Side-chain changes in a minibinder against nitrilotriacetate monooxygenase component B

The surface this binder covered on nitrilotriacetate monooxygenase component B combined strands bearing small and hydrophobic side chains with neighbouring loops and helices that supplied several arginines. All structures and effects described here were predicted by computation, and none came from binding measurements.

Target sequence: MDTIDTLALQAINAENPREIRNLLGQFATGVTVITTRGKDGRKIGMTANSFSSLSLDPPLILWSLSKTAPSLPDFVEAKYFAIHMLAQEHHQLSGHFARGAEDKFAGIAHQQCNAGVPILSDALATLVCRNVNQYEGGDHLIFIGQIEQYQQRQGEPLVFHAGKYRIAAEHPELAH

Starting binder, 63 residues: DYYKIIVYTNEYFEFFDEMFNEETEKEIYKLFKVKPEEGSLLQKVYSKKLENGQWEYVLVLKR

Modelled complex:
Amino acid sequence: MDTIDTLALQAINAENPREIRNLLGQFATGVTVITTRGKDGRKIGMTANSFSSLSLDPPLILWSLSKTAPSLPDFVEAKYFAIHMLAQEHHQLSGHFARGAEDKFAGIAHQQCNAGVPILSDALATLVCRNVNQYEGGDHLIFIGQIEQYQQRQGEPLVFHAGKYRIAAEHPELAH
Amino acid sequence: DYYKIIVYTNEYFEFFDEMFNEETEKEIYKLFKVKPEEGSLLQKVYSKKLENGQWEYVLVLKR
Repeated sequence: MDTIDTLALQAINAENPREIRNLLGQFATGVTVITTRGKDGRKIGMTANSFSSLSLDPPLILWSLSKTAPSLPDFVEAKYFAIHMLAQEHHQLSGHFARGAEDKFAGIAHQQCNAGVPILSDALATLVCRNVNQYEGGDHLIFIGQIEQYQQRQGEPLVFHAGKYRIAAEHPELAH
Repeated sequence: DYYKIIVYTNEYFEFFDEMFNEETEKEIYKLFKVKPEEGSLLQKVYSKKLENGQWEYVLVLKR
């Protein structure tokens, strides 16, 4: 029996954030915009790809944000936040919410839920979540949200992989 | 080796670290009006709101 023993493990360099980011980017993700209201009533929105499912019962999700992010205190204090899963046509919207601006919502179609959280139009899916818990994870906080309301539509997701926006395609061996 | 560029401004900027790429790096340099040394690679951006109301941004770069 032939075996291939090709382990090429190398130690992680904790002093090289770019290398770590490039490594983690091998894992393809969807893209979200996460919204809330600050204590002063300001609308807050942030592009993130750290979203993950967590639990079915109760219905929980998680996402994480850097402890040094300017919006961190607003998300910590918020009672509710909304997760918007972006569709493949939303790469510019993703870029828009991924950078600073005093009013990111100027010129962006949105409404609000009963709790006052901004709800973006045309997301592939939107989850309105109660902010139920936070945990530390190194230089980030992990936010746990319990899904209370949602909406969704037909469409294809925006994908992020290897530092680039991508689209999803059916595997060719499974495509009809 | 690593070096830092420190920027003080009244403007609010926010970036999601995990999604940095070449386009984001160029945009960050443009927004902060900085010119890193040729060949430098952006590693991380830290932000801190100061007592005087200004923002301090620290760009960590590798030559």

Each variant was made from the baseline, meaning the best design up to that point, and compared with it.

The first variant combined N21I and Q43V. Binder Asn21 lay against target Gly163 and hydrogen-bonded to its backbone. Binder Gln43 did the same with target Arg18, while its own backbone bonded to target Arg21. The variant was predicted to bind worse and was dropped. It had no reliable placement on the target, so new contacts could not be read. Losing side-chain hydrogen bonds was a plausible cause, though neither change was tested alone.

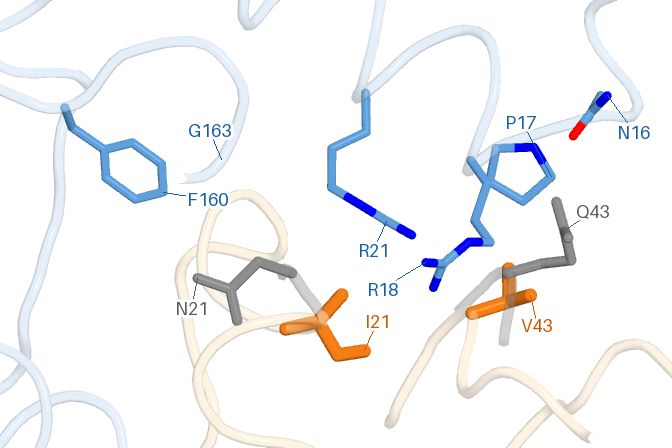
Binder changes Q43V and N21I near target Arg18, Arg21 and Gly163, with old side chains in gray, new ones in orange and target residues in blue. Dashes in these pictures mark polar contacts in a single prediction; a bond that most other predictions lack is treated as absent in the text.

Next came E14D with Q43I, again replacing the glutamine beside target Arg18. Binder Glu14 touched target Met46, Pro70 and Ser71, hydrogen-bonded to the side chain and backbone of Ser71, and made a backbone bond with Gly100. Predicted affinity fell, and the binding geometry was uncertain. Aspartate is one carbon shorter than glutamate and may not have reached Ser71, while isoleucine has no amide to bond with.

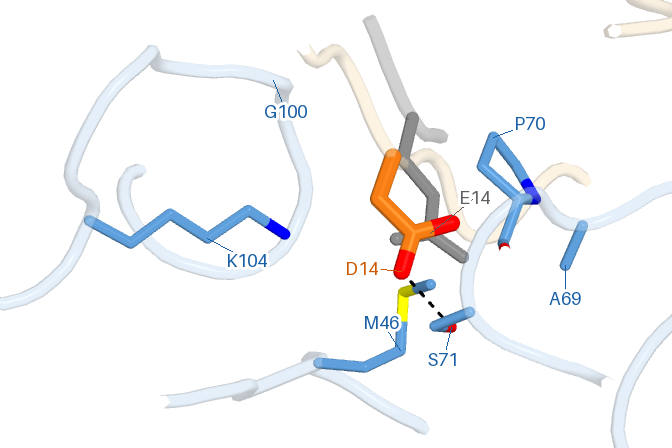
Binder change E14D near target Met46, Pro70, Ser71 and Gly100.

M19S was paired with S47V. Binder Met19, in a loop, nestled among target Val31, Thr47, Ala48, Asn49 and Phe160. Binder Ser47, on the second strand, bonded to the backbone of target Thr68 and touched Pro70. The modelled interaction got weaker, with no dependable bound arrangement. Serine probably left much of the methionine's space empty, and valine lacks a hydroxyl, so either could have been responsible.

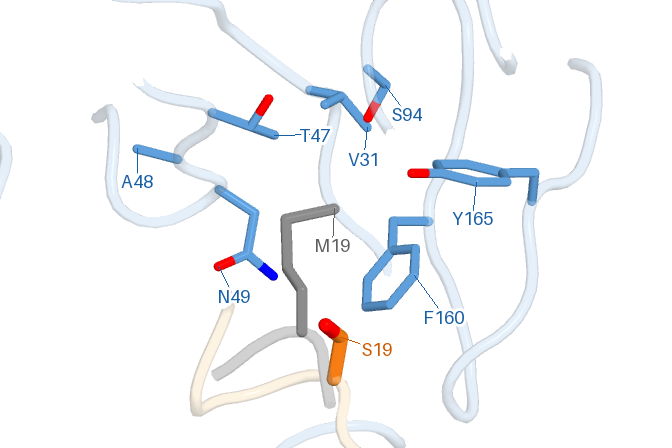
Binder change M19S among target Val31, Thr47, Ala48, Asn49 and Phe160.

Another variant joined E14D to Q43K, altering the binder side chains that bonded to target Ser71 and Arg18. This pair was expected to hurt, and it gave no trustworthy complex. Lysine may have been repelled by the target's arginines, but the shortened acid, shared with the earlier pair, could equally have been the cause.

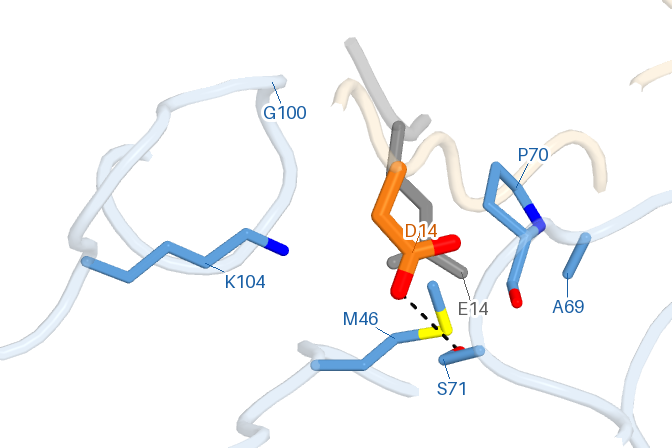
Binder change E14D beside target Ala69, Pro70 and Ser71.

F13R and F15Q replaced two rings in the binder loop, Phe13 against target Gly100 and Phe15 against target Arg99. Binding was predicted to be worse. The binder's position was unresolved, but polar replacements would be expected to give up flat packing surface, and the new arginine may have sat uncomfortably near Arg99.

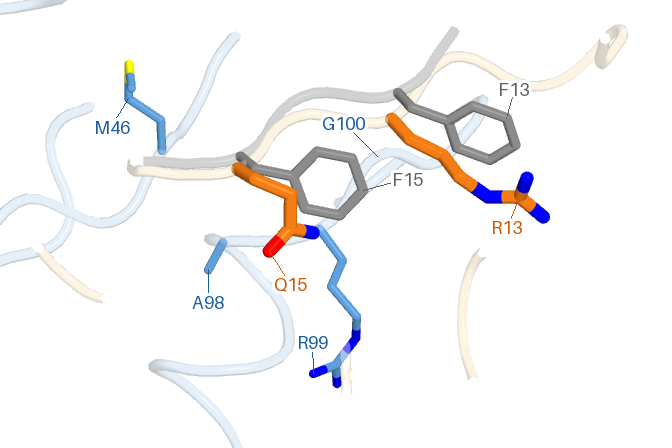
Binder changes F15Q and F13R near target Ala98, Arg99 and Gly100.

F15L was then tried with D17N. Binder Phe15 rested on target Arg99, and binder Asp17 used its backbone to bond with target Arg21. Computed affinity dropped, again without a clear placement. Leucine may have covered the arginine less well than a ring. Asparagine could keep a backbone bond, but would lose any charge attraction to Arg21.

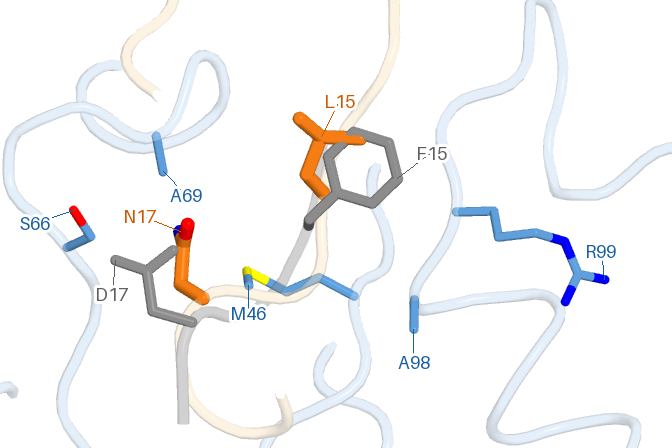
Binder changes F15L and D17N with target Met46, Ser66 and Arg99.

Y12W and E27A changed binder Tyr12, a loop residue against target Pro70, and binder Glu27, a helix residue in a salt bridge with target Arg99. Predicted binding stayed about the same, so the starting design remained the baseline. Trp12 reached target Arg42 and Ser71 as well as Pro70, while Ala27 only grazed Arg99. Extra packing may have offset the lost salt bridge, or both effects may have been small.

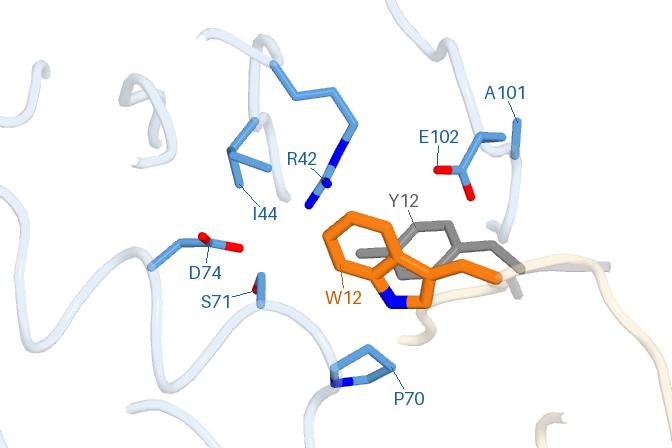
Binder change Y12W near target Arg42, Pro70 and Ser71.

F15Y alone added a hydroxyl to the binder ring lying on target Arg99. The modelled interaction weakened, and no well-defined complex emerged. The hydroxyl may have been hard to accommodate at the tip of the ring, but there were no contacts to confirm that.

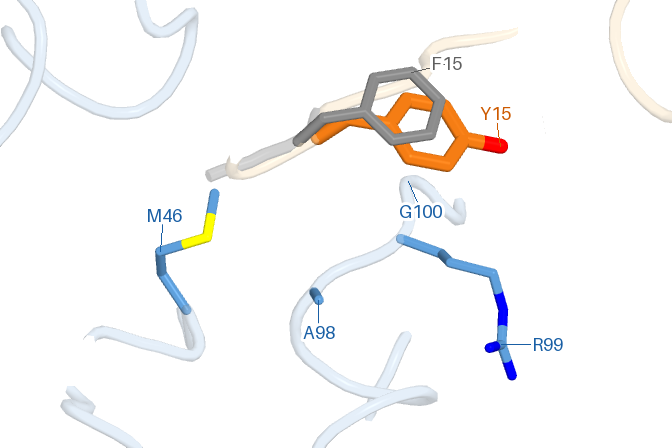
Binder change F15Y beside target Met46, Ala98 and Arg99.

F20W enlarged the binder loop residue that leaned on target Arg21. Predicted affinity was essentially unchanged, and the change was not kept. Trp20 still lay against Arg21, while binder Gln43 lost its bond to the backbone of target Arg18. The larger ring found no new partner, which may be why it added nothing.

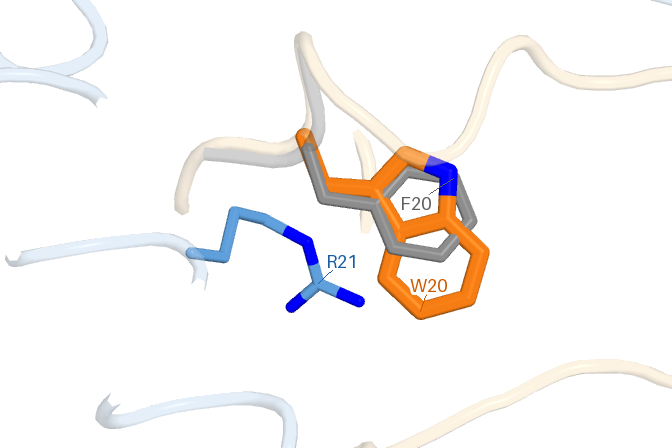
Binder change F20W beside target Arg21.

Y12I exchanged the binder tyrosine on target Pro70 for a branched aliphatic residue. This variant was predicted to bind better and became the baseline. Ile12 touched the same proline, so the contacts alone did not explain the gain. A compact nonpolar group may have fitted the proline ring more neatly than a large aromatic one.

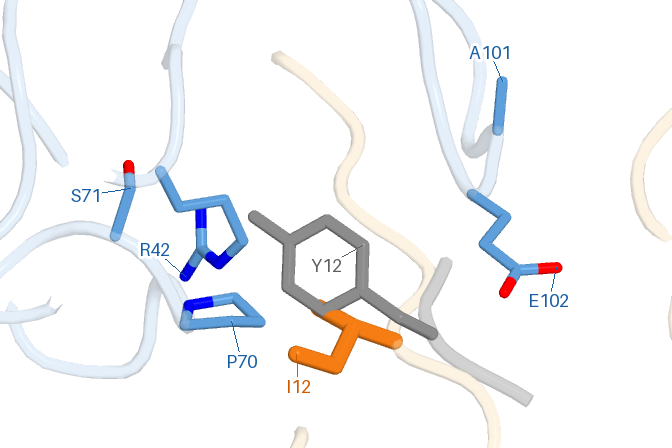
Binder change Y12I near target Arg42, Pro70 and Ser71.

K62R altered a lysine on the binder's third strand that only brushed target Asn16. Computed binding held level, and the baseline stood. Arg62 was just as marginal, as might be expected from a charge-preserving swap at the rim.

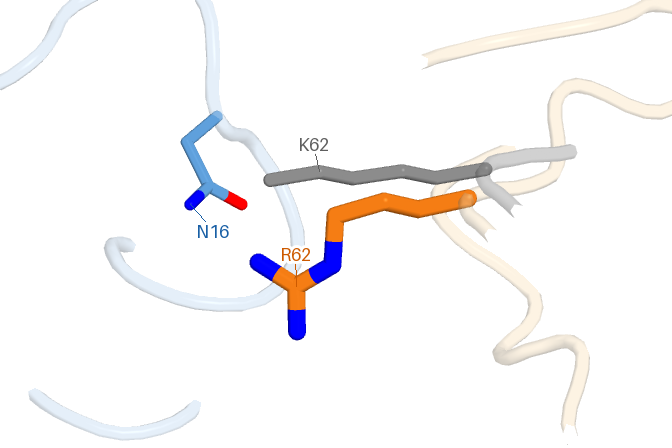
Binder change K62R near target Asn16.

L41S shortened a residue on the binder's second strand that lay against target Arg18. It made little predicted difference and was not adopted. Ser41 still touched Arg18, suggesting that this contact did not depend on leucine's bulk.

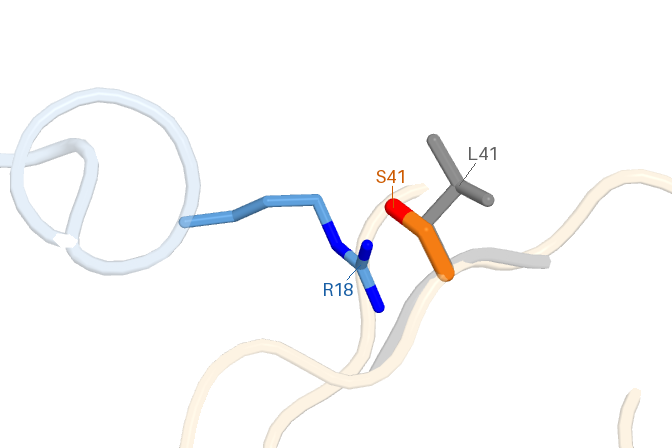
Binder change L41S beside target Arg18.

F15W came together with E18F. Binder Phe15 rested on target Arg99, and binder Glu18 touched and hydrogen-bonded to target His140. Predicted affinity rose, and both changes joined Ile12 in the baseline. Trp15 stayed on Arg99, while Phe18 gave up the hydrogen bond and contacted target Leu24 as well as His140. That patch may have preferred a hydrophobic ring to a carboxylate, and an indole offers arginine a broad face, but the two contributions could not be separated.

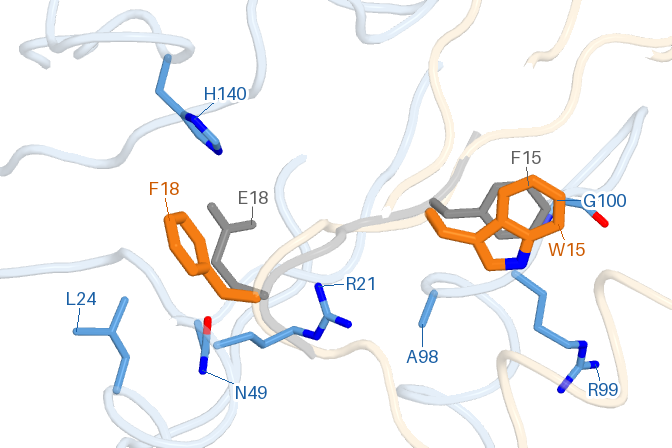
Binder changes E18F and F15W with target Leu24, Arg99 and His140.

M19W and E25D changed the binder methionine seated among target Val31, Thr47, Ala48, Asn49 and Phe160, and the helix glutamate that formed a salt bridge with target Arg18. The variant was predicted to bind far worse and was discarded. Asp25 kept the salt bridge, but Trp19 met target Ala98, Phe160 and Tyr165 and lost the other contacts. The likelier cause was therefore a rigid ring too large for a space that flexible methionine could enter.

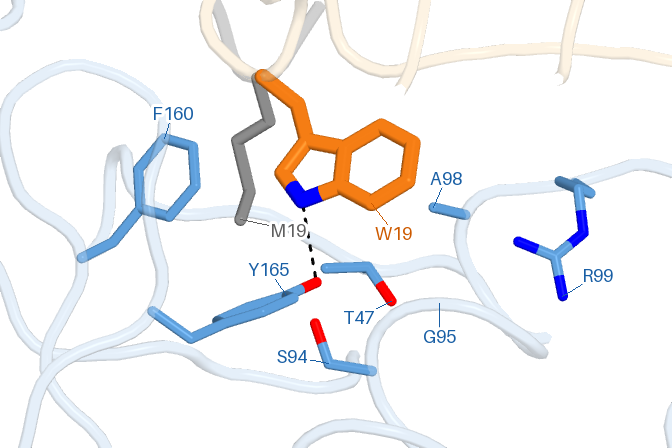
Binder change M19W near target Thr47, Ala98, Phe160 and Tyr165.

N21L and L41A replaced the binder asparagine bonded to the backbone of target Gly163 and the leucine against target Arg18. The modelled interaction got weaker, leaving the baseline as it was. Leu21 lay instead against target Phe160 and Tyr165, and Ala41 still touched Arg18. Since serine had been tolerated at binder position 41, the lost Gly163 bond was the more probable cause.

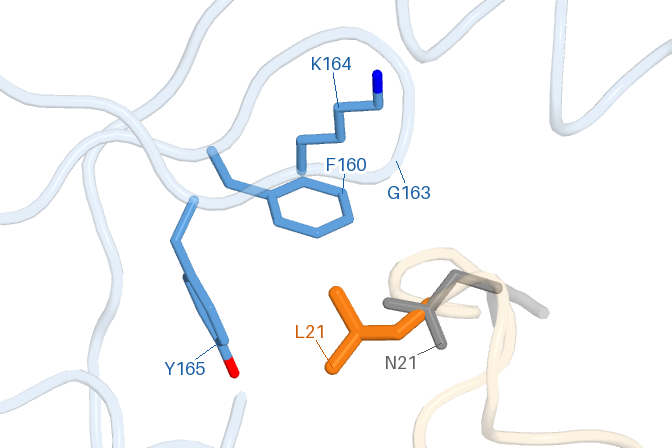
Binder change N21L near target Phe160, Gly163 and Tyr165.

F20I was combined with L42F. Binder Phe20 leaned on target Arg21, and the backbone of binder Leu42, on the second strand, bonded to target Arg18. The pair was expected to help and was carried forward. Ile20 kept the packing and added a backbone hydrogen bond to Arg21, while Phe42 retained its backbone bond. Isoleucine may have set the loop in a more suitable shape, although neither change was isolated.

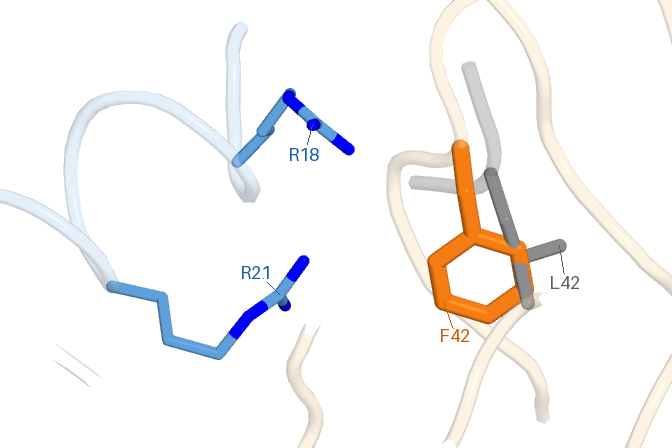
Binder change L42F near target Arg18 and Arg21.

F16D and Y46L followed. In this baseline, binder Phe16 reached from its loop to target Met46, Thr47, Ala48, Asn49, Ser50 and Leu65, while binder Tyr46, on the second strand, scarcely met target Thr68. The variant was predicted to bind better and became the baseline. Asp16 touched only Ala48, Leu46 remained peripheral, and binder Asp17 now sat near the like charge of target Asp139. These contacts did not explain the improvement, since less packing and a nearby like charge would normally be costs.

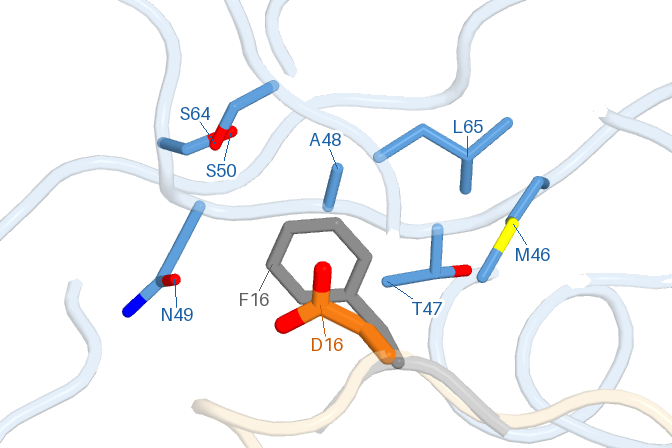
Binder change F16D among target Met46, Ala48, Ser50 and Leu65.

E25Q and E27W replaced two acids on the binder helix, Glu25 in a salt bridge with target Arg18 and Glu27 in one with target Arg99. Predicted affinity fell sharply, and the pair was rejected. Gln25 made no lasting contact, while Trp27 lay against target Arg99 and Gly100. Binder Glu14 regained its backbone bond to Gly100, and binder Asp17 was no longer close to target Asp139. Losing both salt bridges probably outweighed those gains, though the bulk of tryptophan may also have mattered.

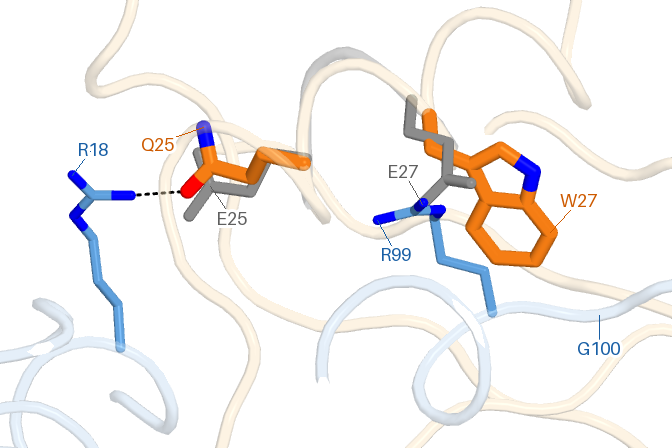
Binder changes E27W and E25Q with target Arg18, Arg99 and Gly100.

The best design overall carried Y12I, F15W, F16D, E18F, F20I, L42F and Y46L. It was predicted to bind far better than the start, and its interface was modelled with confidence.

Final sequence: DYYKIIVYTNEIFEWDDFMINEETEKEIYKLFKVKPEEGSLFQKVLSKKLENGQWEYVLVLKR

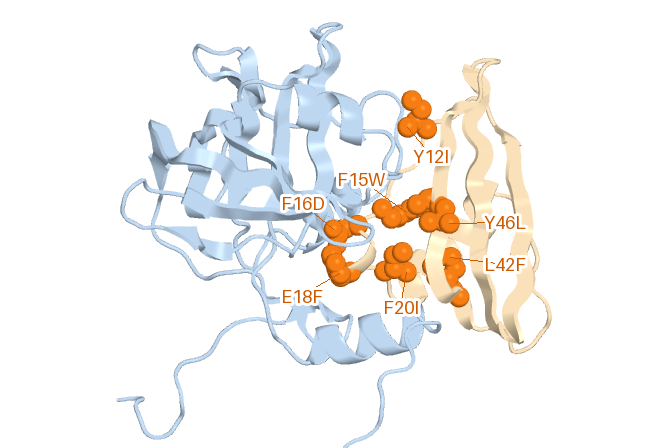
The whole final complex, with the target in pale blue, the binder in pale orange and side chains that differ from the start as orange spheres.

Taken together, the predictions favored an interface carried largely by binder loop positions 12 to 21. On the nonpolar side, that meant compact Ile12 on target Pro70, aromatic Phe18 against target Leu24 and His140, flexible Met19 between target Val31, Ala48 and Phe160, and branched Ile20 on target Arg21. On the polar side, they favored keeping full-length Glu14 for target Ser71, and the amides of Asn21 and strand residue Gln43 for the target backbone at Gly163 and Arg18. Acids at binder positions 25 and 27 complemented target Arg18 and Arg99. Most of this evidence came from paired changes, and only Ile12 was shown to improve predicted binding alone. Binder Trp15, Asp16, Phe42 and Leu46 belonged to favored pairs but had unclear roles, and Trp15 was no longer among the contacts in the final model.

The predictions argued against variants that put serine or tryptophan at binder position 19, shortened Glu14, replaced either amide, removed both helix acids, or placed tyrosine, leucine or glutamine at position 15. They were largely indifferent to tryptophan at binder position 20, serine at 41 and arginine at 62.